Side-chain replacements in a nanobody against a Paenibacillus FeS cluster biogenesis protein

The target was an FeS cluster biogenesis domain-containing protein from Paenibacillus. All structures, and all gains, losses and neutral effects described here, were computed rather than measured.

Target sequence: MKINVEPAVAQWYIDEMGLKHGDQLHIFVRLGGCGSVQPGMSLGITKEPSEAPRLKQVSEGIEFYMLEDQLWYLENKSLSLQFNEKEEGVGFYVS

Starting nanobody: QVQLVESGGGLVQTGGSLRLSCAASGRTIGDMRIGWFRQAPGKEREFVSSIRWSTGRTFYANSVKGRFTISRDNAKNTVYLQMNSLKAEDTAVYYCAAEDPFFGFIRRPEDYDYWGQGTQVTVSS

Predicted complex (target, then binder):
Amino acid sequence: MKINVEPAVAQWYIDEMGLKHGDQLHIFVRLGGCGSVQPGMSLGITKEPSEAPRLKQVSEGIEFYMLEDQLWYLENKSLSLQFNEKEEGVGFYVS
Amino acid sequence: QVQLVESGGGLVQTGGSLRLSCAASGRTIGDMRIGWFRQAPGKEREFVSSIRWSTGRTFYANSVKGRFTISRDNAKNTVYLQMNSLKAEDTAVYYCAAEDPFFGFIRRPEDYDYWGQGTQVTVSS
Repeated sequence: MKINVEPAVAQWYIDEMGLKHGDQLHIFVRLGGCGSVQPGMSLGITKEPSEAPRLKQVSEGIEFYMLEDQLWYLENKSLSLQFNEKEEGVGFYVS
Repeated sequence: QVQLVESGGGLVQTGGSLRLSCAASGRTIGDMRIGWFRQAPGKEREFVSSIRWSTGRTFYANSVKGRFTISRDNAKNTVYLQMNSLKAEDTAVYYCAAEDPFFGFIRRPEDYDYWGQGTQVTVSS
């Protein structure tokens, strides 16, 4: 179980959020939205520092993480963040 | 909650200009993306332009690049769409929309959480 972040995704968030090297992005479970694994739930992302136990991946100097207490959402699968050039945004995929 | 109110629509001749305003009220816009969408009769709602409030980063549909300019005024909590060189095909209801979280696609209407009521723009020859 791991988080995979395309470099293009990291760069897109750097530009969109004005991130600096070493910044942390919290991927969290939220109610509603178009869920991929659990009905009525989906993933969100926000700039939020944390030192808590977490699953993490560094991409382009940015740390993407999920807190250990939310990893149940992944059902022992991996999370992939992929950039879509045509629609300009990030897709979240669990597989 | 965020409420969005569009204004500035109207009737204008081909080649003319018009400026739309989107006033936001309620919570501070913060890191929201504010977008303009439009819907012509019998067509799907389509992306026009957007701006990330925090960074000022902008995006445009290919059909409006070079003619339309999106901007913001922090003091007035307002986003503007300056529309120049208007064409008949620009005739539509224009909607302002806001996306709070950083997840979703800029060009998809269903990824925007808050919507205004719309303002009519009619371009005549």

Numbering is sequential along each chain, not by an antibody scheme. The starting nanobody sat against a target helix and the neighbouring strands and loop. Its Arg33 (CDR1), Arg52 and Arg57 (CDR2) formed salt bridges with Glu16 on the helix, while its Thr55 touched target Met17 and its Phe59 touched target Glu88. In CDR3, Phe105 lay across target Asn84, Glu87 and residues 89 to 91. Nanobody Ile106 met target Trp12, and nanobody Arg107 and Arg108 paired with target Glu88 and Glu87, respectively.

Each candidate carried replacements in the nanobody and was compared with the reference, the best design up to that point.

1. R57N made predicted binding weaker. In CDR2, Arg57 had rested on target Asp15 and formed a salt bridge with Glu16. The candidate could not be placed reliably, so its contacts are unknown, but short, neutral asparagine probably lacked the reach and charge this acidic patch favors.

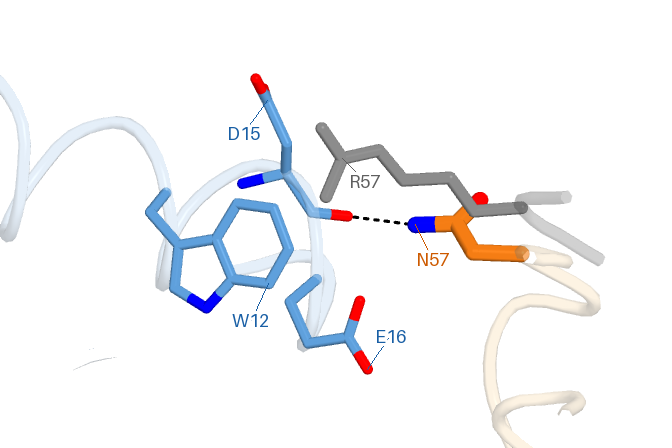
R57N beside target Trp12, Asp15 and Glu16, with the old side chain gray, the new one orange and target residues blue. Here and below, any dashes link polar atoms that lie close in one sampled model; the text follows the consensus of the predictions, so the two can differ.

2. With F102K, F103Y and R108Q in CDR3, computed binding went down. Both phenylalanines had only grazed target Ile45, whereas Arg108 had paired with target Glu87. Losing that charge may have mattered, but the pose was uncertain and the three effects could not be separated.

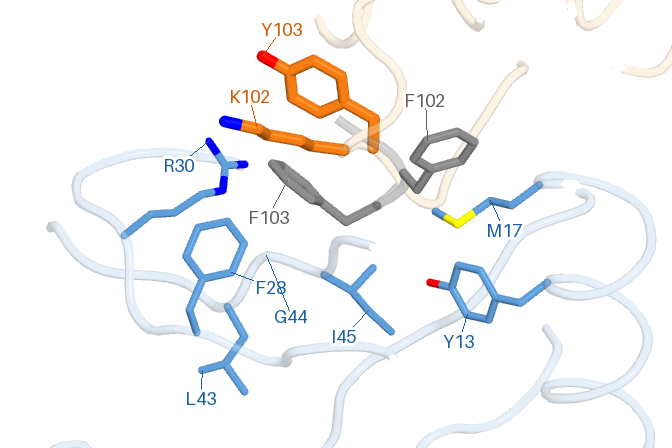
F102K and F103Y near target Tyr13, Met17, Arg30 and Ile45.

3. P101G and F103K together were predicted to be tolerated, with essentially no change. Gly101 brushed target Ile45, where proline had made no lasting contact. Lys103 lay against the like-charged target Arg30, and nanobody Ile106 lost its backbone hydrogen bond to target Glu88. The contacts do not explain why these apparent drawbacks cost so little. The starting design remained the reference.

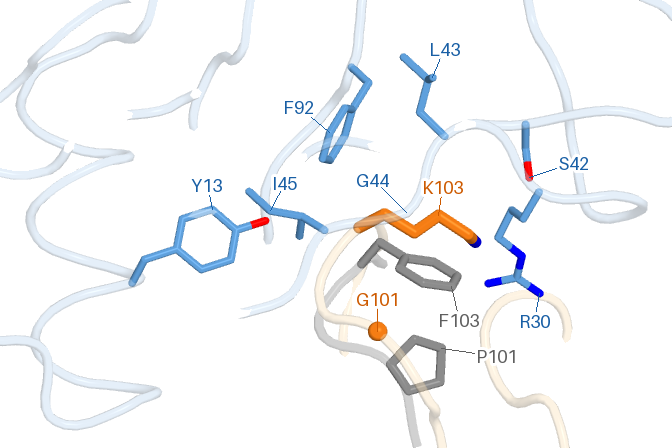
P101G and F103K near target Arg30, Leu43, Ile45 and Phe92.

4. Combining P101G, F102Y and I106V in CDR3 gave much higher predicted affinity. Gly101 made no lasting contact, but Tyr102 settled against target Glu16 and Met17, where phenylalanine had merely grazed Ile45. Val106 kept the contact with target Trp12 and made backbone hydrogen bonds to Glu87 as well as Glu88. A smaller side chain and a more flexible loop may have allowed a closer fit, though no single replacement can take the credit. This candidate became the reference.

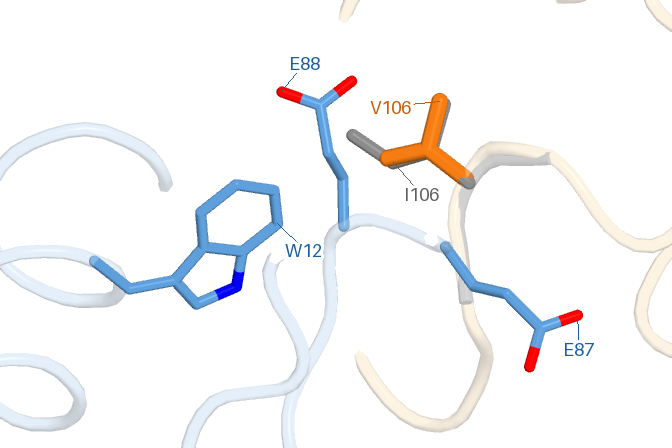
I106V beside target Trp12, Glu87 and Glu88.

5. F59W with R107N was predicted to be severely damaging. Phe59 had fitted against target Trp12 and Glu88, and Arg107 had supplied a salt bridge to Glu88 and a backbone hydrogen bond to Glu87. No dependable pose emerged, leaving crowding by tryptophan and loss of charge as possible causes.

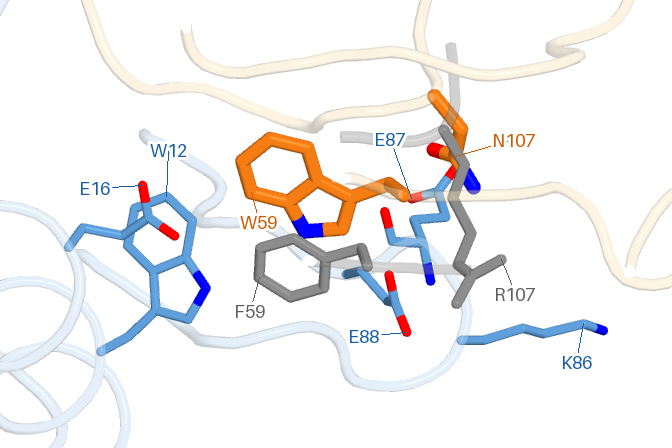
F59W and R107N near target Trp12, Glu16, Glu87 and Glu88.

6. R52S sent computed binding sharply down. Serine hardly reached target Glu16, with which Arg52 had formed a salt bridge. Nanobody Arg57 also lost its salt bridge to target Asp15, and Val106 and Arg107 lost their backbone bonds to target Glu87. Despite new contacts elsewhere, the result suggests that Arg52 helped seat both CDR2 and CDR3.

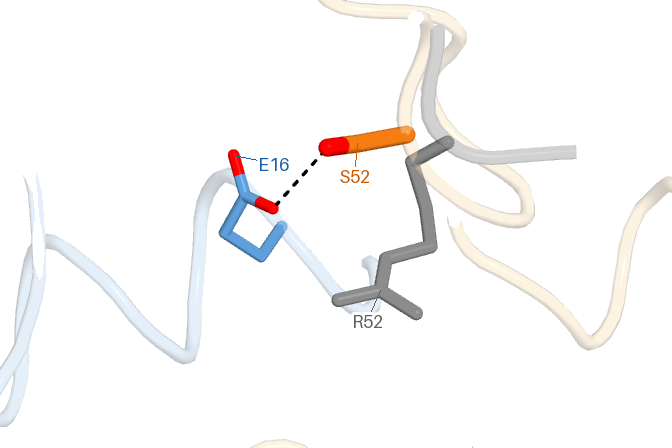
R52S beside target Glu16.

7. For T55L with R57N, predicted affinity was lower. Leu55 touched target Met17, as threonine had. Asn57 offered a hydrogen bond to target Glu16 in place of arginine's packing on Trp12 and salt bridges to Asp15 and Glu16. Since R57N had also lowered the prediction alone, it was the likelier cause.

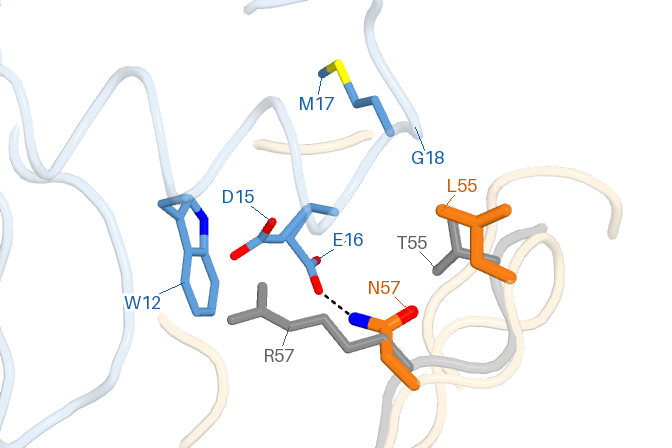
T55L and R57N near target Trp12, Asp15, Glu16 and Met17.

8. F105G and R107I left predicted binding far weaker. Glycine removed the ring that had covered target Asn84, Glu87, Gly89 and Val90, while isoleucine touched Glu87 but could not form a salt bridge with Glu88. Nanobody Gly104 gained a backbone bond to target Val90, but Val106 lost both of its own, suggesting a less secure CDR3.

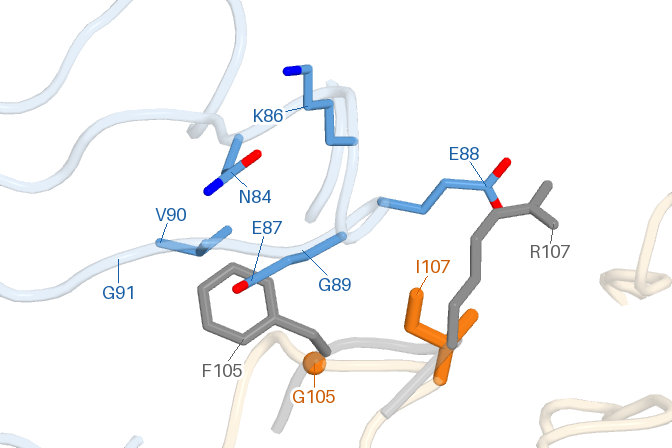
F105G and R107I along target Asn84 and Lys86 to Gly91.

9. After I29L in CDR1, computed binding was about the same. Neither side chain made lasting contact with the target, so this conservative exchange probably had little to act on. It was not carried forward.

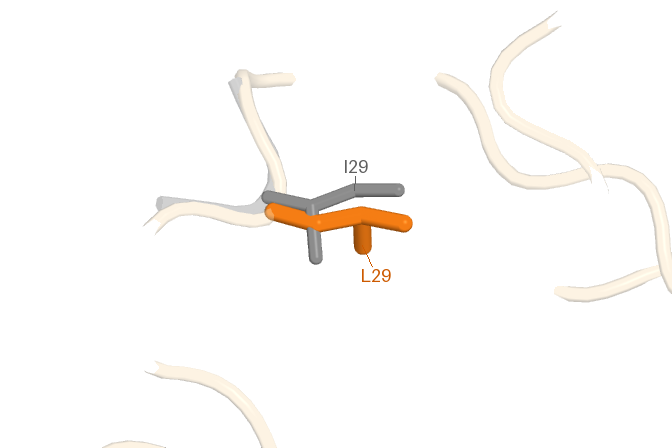
I29L, with no target residue close enough to be drawn.

10. R107Y brought a large drop in predicted affinity. Tyrosine lay against target Lys86, Glu87 and Glu88, but the salt bridge to Glu88 and the backbone bond to Glu87 were gone. Touching more of this acidic loop apparently could not make up for those polar interactions.

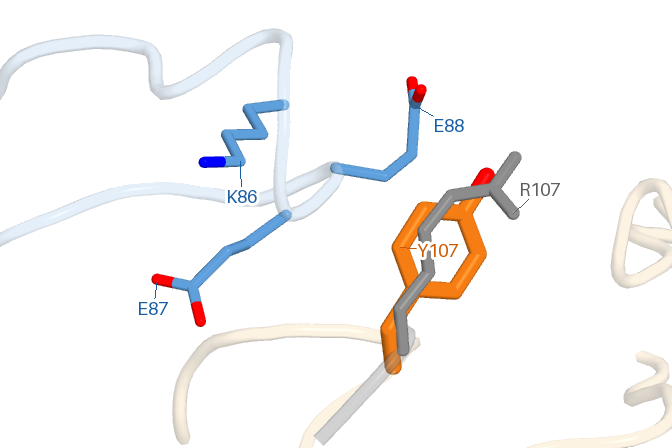
R107Y beside target Lys86, Glu87 and Glu88.

11. The pair R52T and F103L was predicted to be damaging. Thr52 hydrogen-bonded to target Glu16 without replacing the salt bridge, and nanobody Arg57 again lost its pairing with target Asp15. Leu103 retained phenylalanine's contacts with target Arg30 and Gly44 but not Phe28. The resemblance to R52S points toward position 52, although leucine may have contributed.

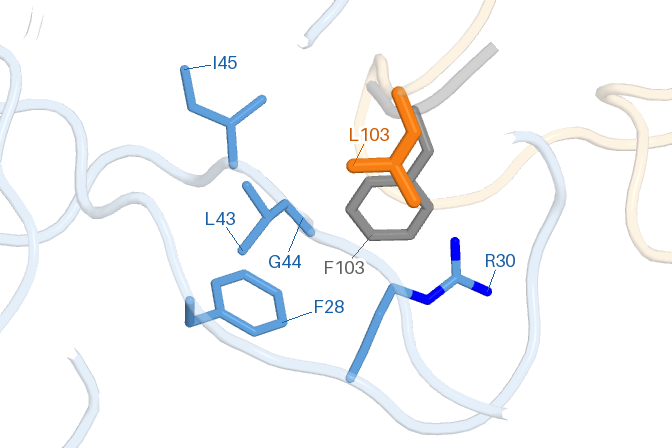
F103L near target Phe28, Arg30 and Leu43 to Ile45.

12. When R57W, F105A and R107I were combined, computed binding went down steeply. Trp57 covered the same helix residues as arginine but formed no salt bridges, and Ala105 and Ile107 each touched only target Glu87. The nanobody shifted, its Asp113 pairing with target Arg30 while its Val106 lost both backbone bonds. Removing two charges and a ring probably loosened the original seating.

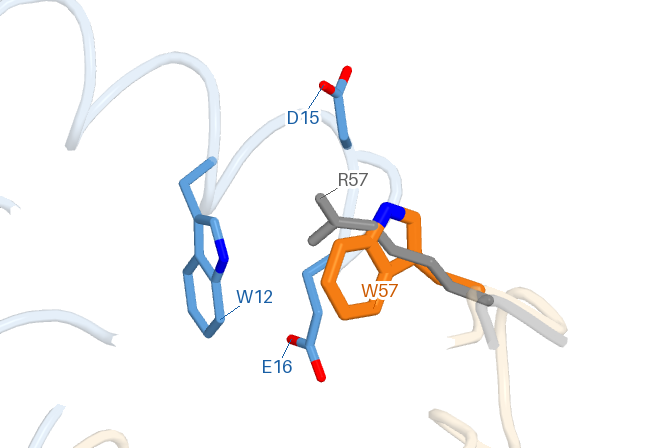
R57W beside target Trp12, Asp15 and Glu16.

13. V106Q made predicted binding much weaker. Glutamine hydrogen-bonded to the backbone of target Glu88, but lost valine's contact with Trp12 and its backbone-to-backbone bonds with Glu87 and Glu88. The neighbouring Arg107 lost its backbone bond too. A compact, nonpolar side chain seems better suited to holding CDR3 against this loop.

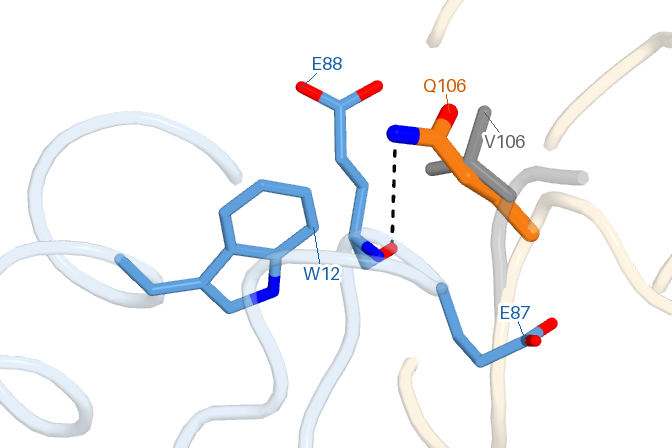
V106Q near target Trp12, Glu87 and Glu88.

14. Y102F with F105N lowered predicted affinity. Phe102 kept the contact with target Met17 but exchanged Glu16 for Ile45. Asn105 traded the ring's broad packing for a hydrogen bond to target Glu87. Nanobody Val106 again lost both backbone bonds, hinting that the ring at 105 supported them, though neither replacement was tested alone.

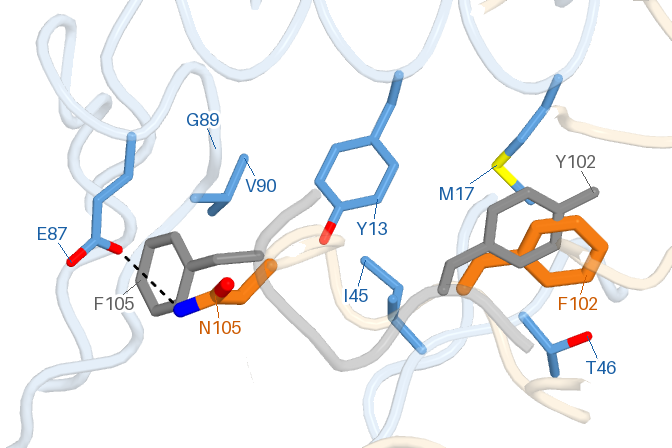
Y102F and F105N near target Met17, Ile45, Glu87 and Val90.

15. R33P, F59L and F105W were together predicted to be highly damaging. They removed a salt bridge to target Glu16, the ring beside target Trp12 and the phenylalanine over target Gly89 and Val90. Proline may also have strained the nanobody's backbone, but the pose was too uncertain to assign a cause.

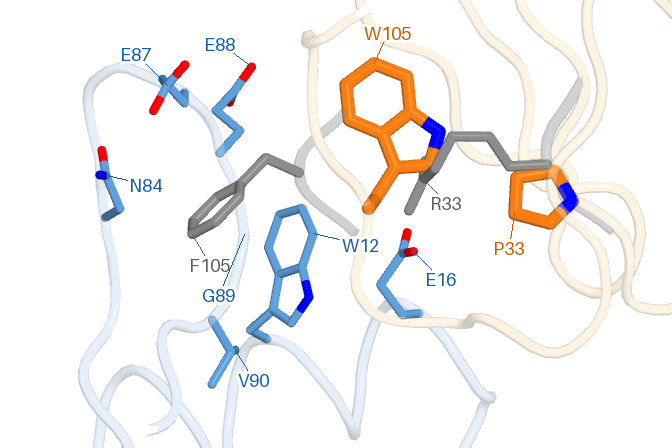
R33P and F105W, laid onto the reference pose, near target Trp12, Glu16, Glu87 and Val90.

16. With F103E, F105T and V106M, computed binding fell a long way. The original side chains had touched target Phe28 and Arg30, Gly89 and Val90, and Trp12 and Glu88, respectively. Altering all three may have undone the fit of CDR3, but no trustworthy pose was available to show it.

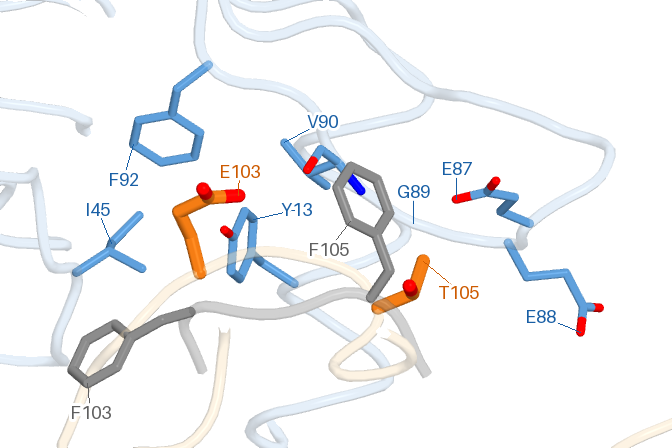
F103E, F105T and V106M as a candidate, with the first two shown near target Ile45, Glu87, Val90 and Phe92.

17. S54N with F103K gave stronger predicted binding. In CDR2, Asn54 only skimmed target Glu16, as serine had. Lys103 gave up the ring's contacts with target Phe28, Arg30 and Gly44, and lightly touched Leu43 and Val90. These contacts do not explain the gain or show which replacement produced it. Both were carried into the new reference.

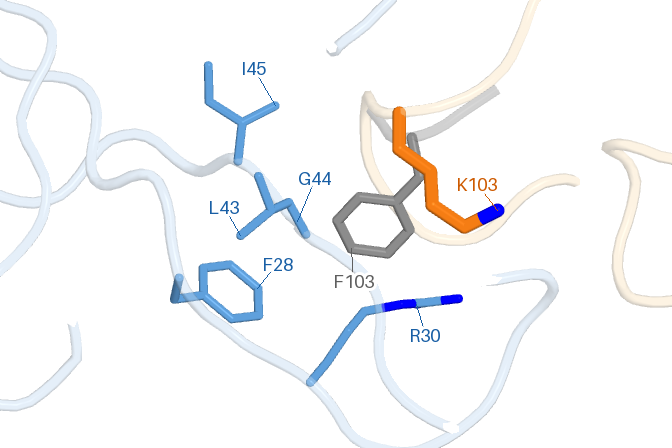
F103K near target Phe28, Arg30 and Leu43 to Ile45.

18. F59Y took computed binding down. Tyrosine made hydrogen bonds to target Trp12 and Glu16, but nanobody residues 57, 59 and 106 all stopped packing on Trp12. The added hydroxyl seems to have disturbed a nonpolar cluster worth more than the new bonds.

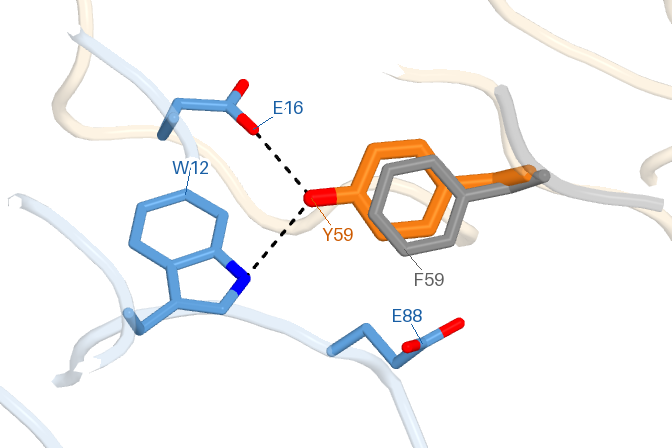
F59Y beside target Trp12, Glu16 and Glu88.

19. K103M was predicted to be advantageous. Where lysine had made only glancing contacts, methionine nestled against target Leu43, Gly44, Ile45 and Phe92. Its flexible, uncharged side chain probably suited this hydrophobic strand surface better. This candidate became the reference.

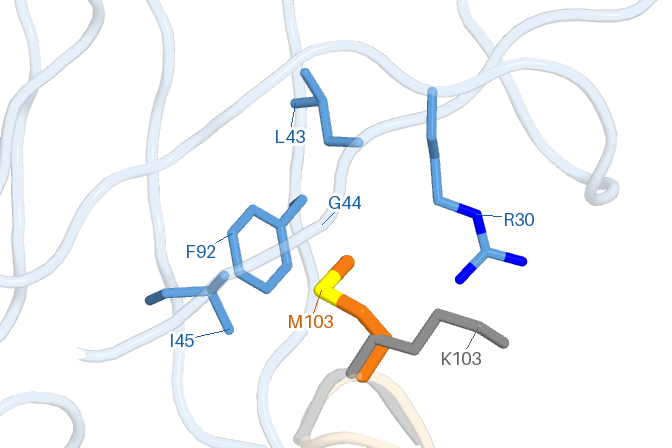
K103M near target Arg30, Leu43, Gly44, Ile45 and Phe92.

Candidate 19 was the best overall, carrying S54N, P101G, F102Y, F103M and I106V. Its interface was modelled with confidence, and its predicted affinity was much higher than that of the starting design.

Final nanobody: QVQLVESGGGLVQTGGSLRLSCAASGRTIGDMRIGWFRQAPGKEREFVSSIRWNTGRTFYANSVKGRFTISRDNAKNTVYLQMNSLKAEDTAVYYCAAEDGYMGFVRRPEDYDYWGQGTQVTVSS

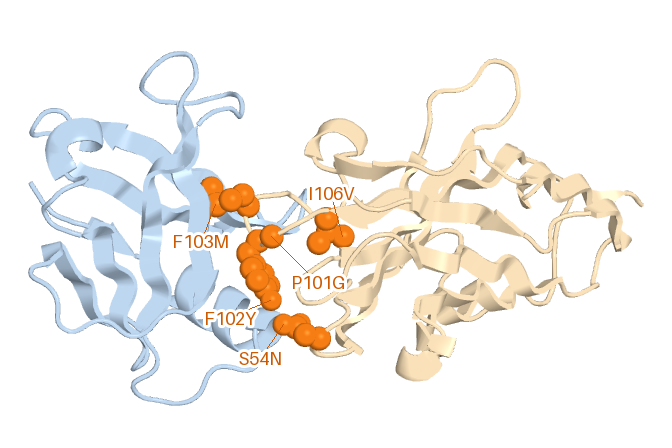
The final complex, with the target pale blue, the nanobody pale orange and side chains that differ from the start as orange spheres.

Against this target, the predictions favor positive charge facing two acidic patches: nanobody Arg33, Arg52 and Arg57 at target Asp15 and Glu16, and nanobody Arg107 and Arg108 at target Glu87 and Glu88. The evidence is clearest for positions 52, 57 and 107, each of which was replaced alone.

They also favor close nonpolar packing, with nanobody Phe59 and a compact Val106 against target Trp12, and a flexible Met103 on the strand surface around target Ile45. Nanobody Tyr102 over target Met17, with a backbone hydrogen bond to Tyr13 in the final model, and Phe105 over target Gly89 and Val90 complete the interface, though both were only tested in combinations. The predictions argue against neutralizing the arginines, placing polar groups at 59 or 106, and disturbing the backbone hydrogen bonds between CDR3 and target Glu87 and Glu88.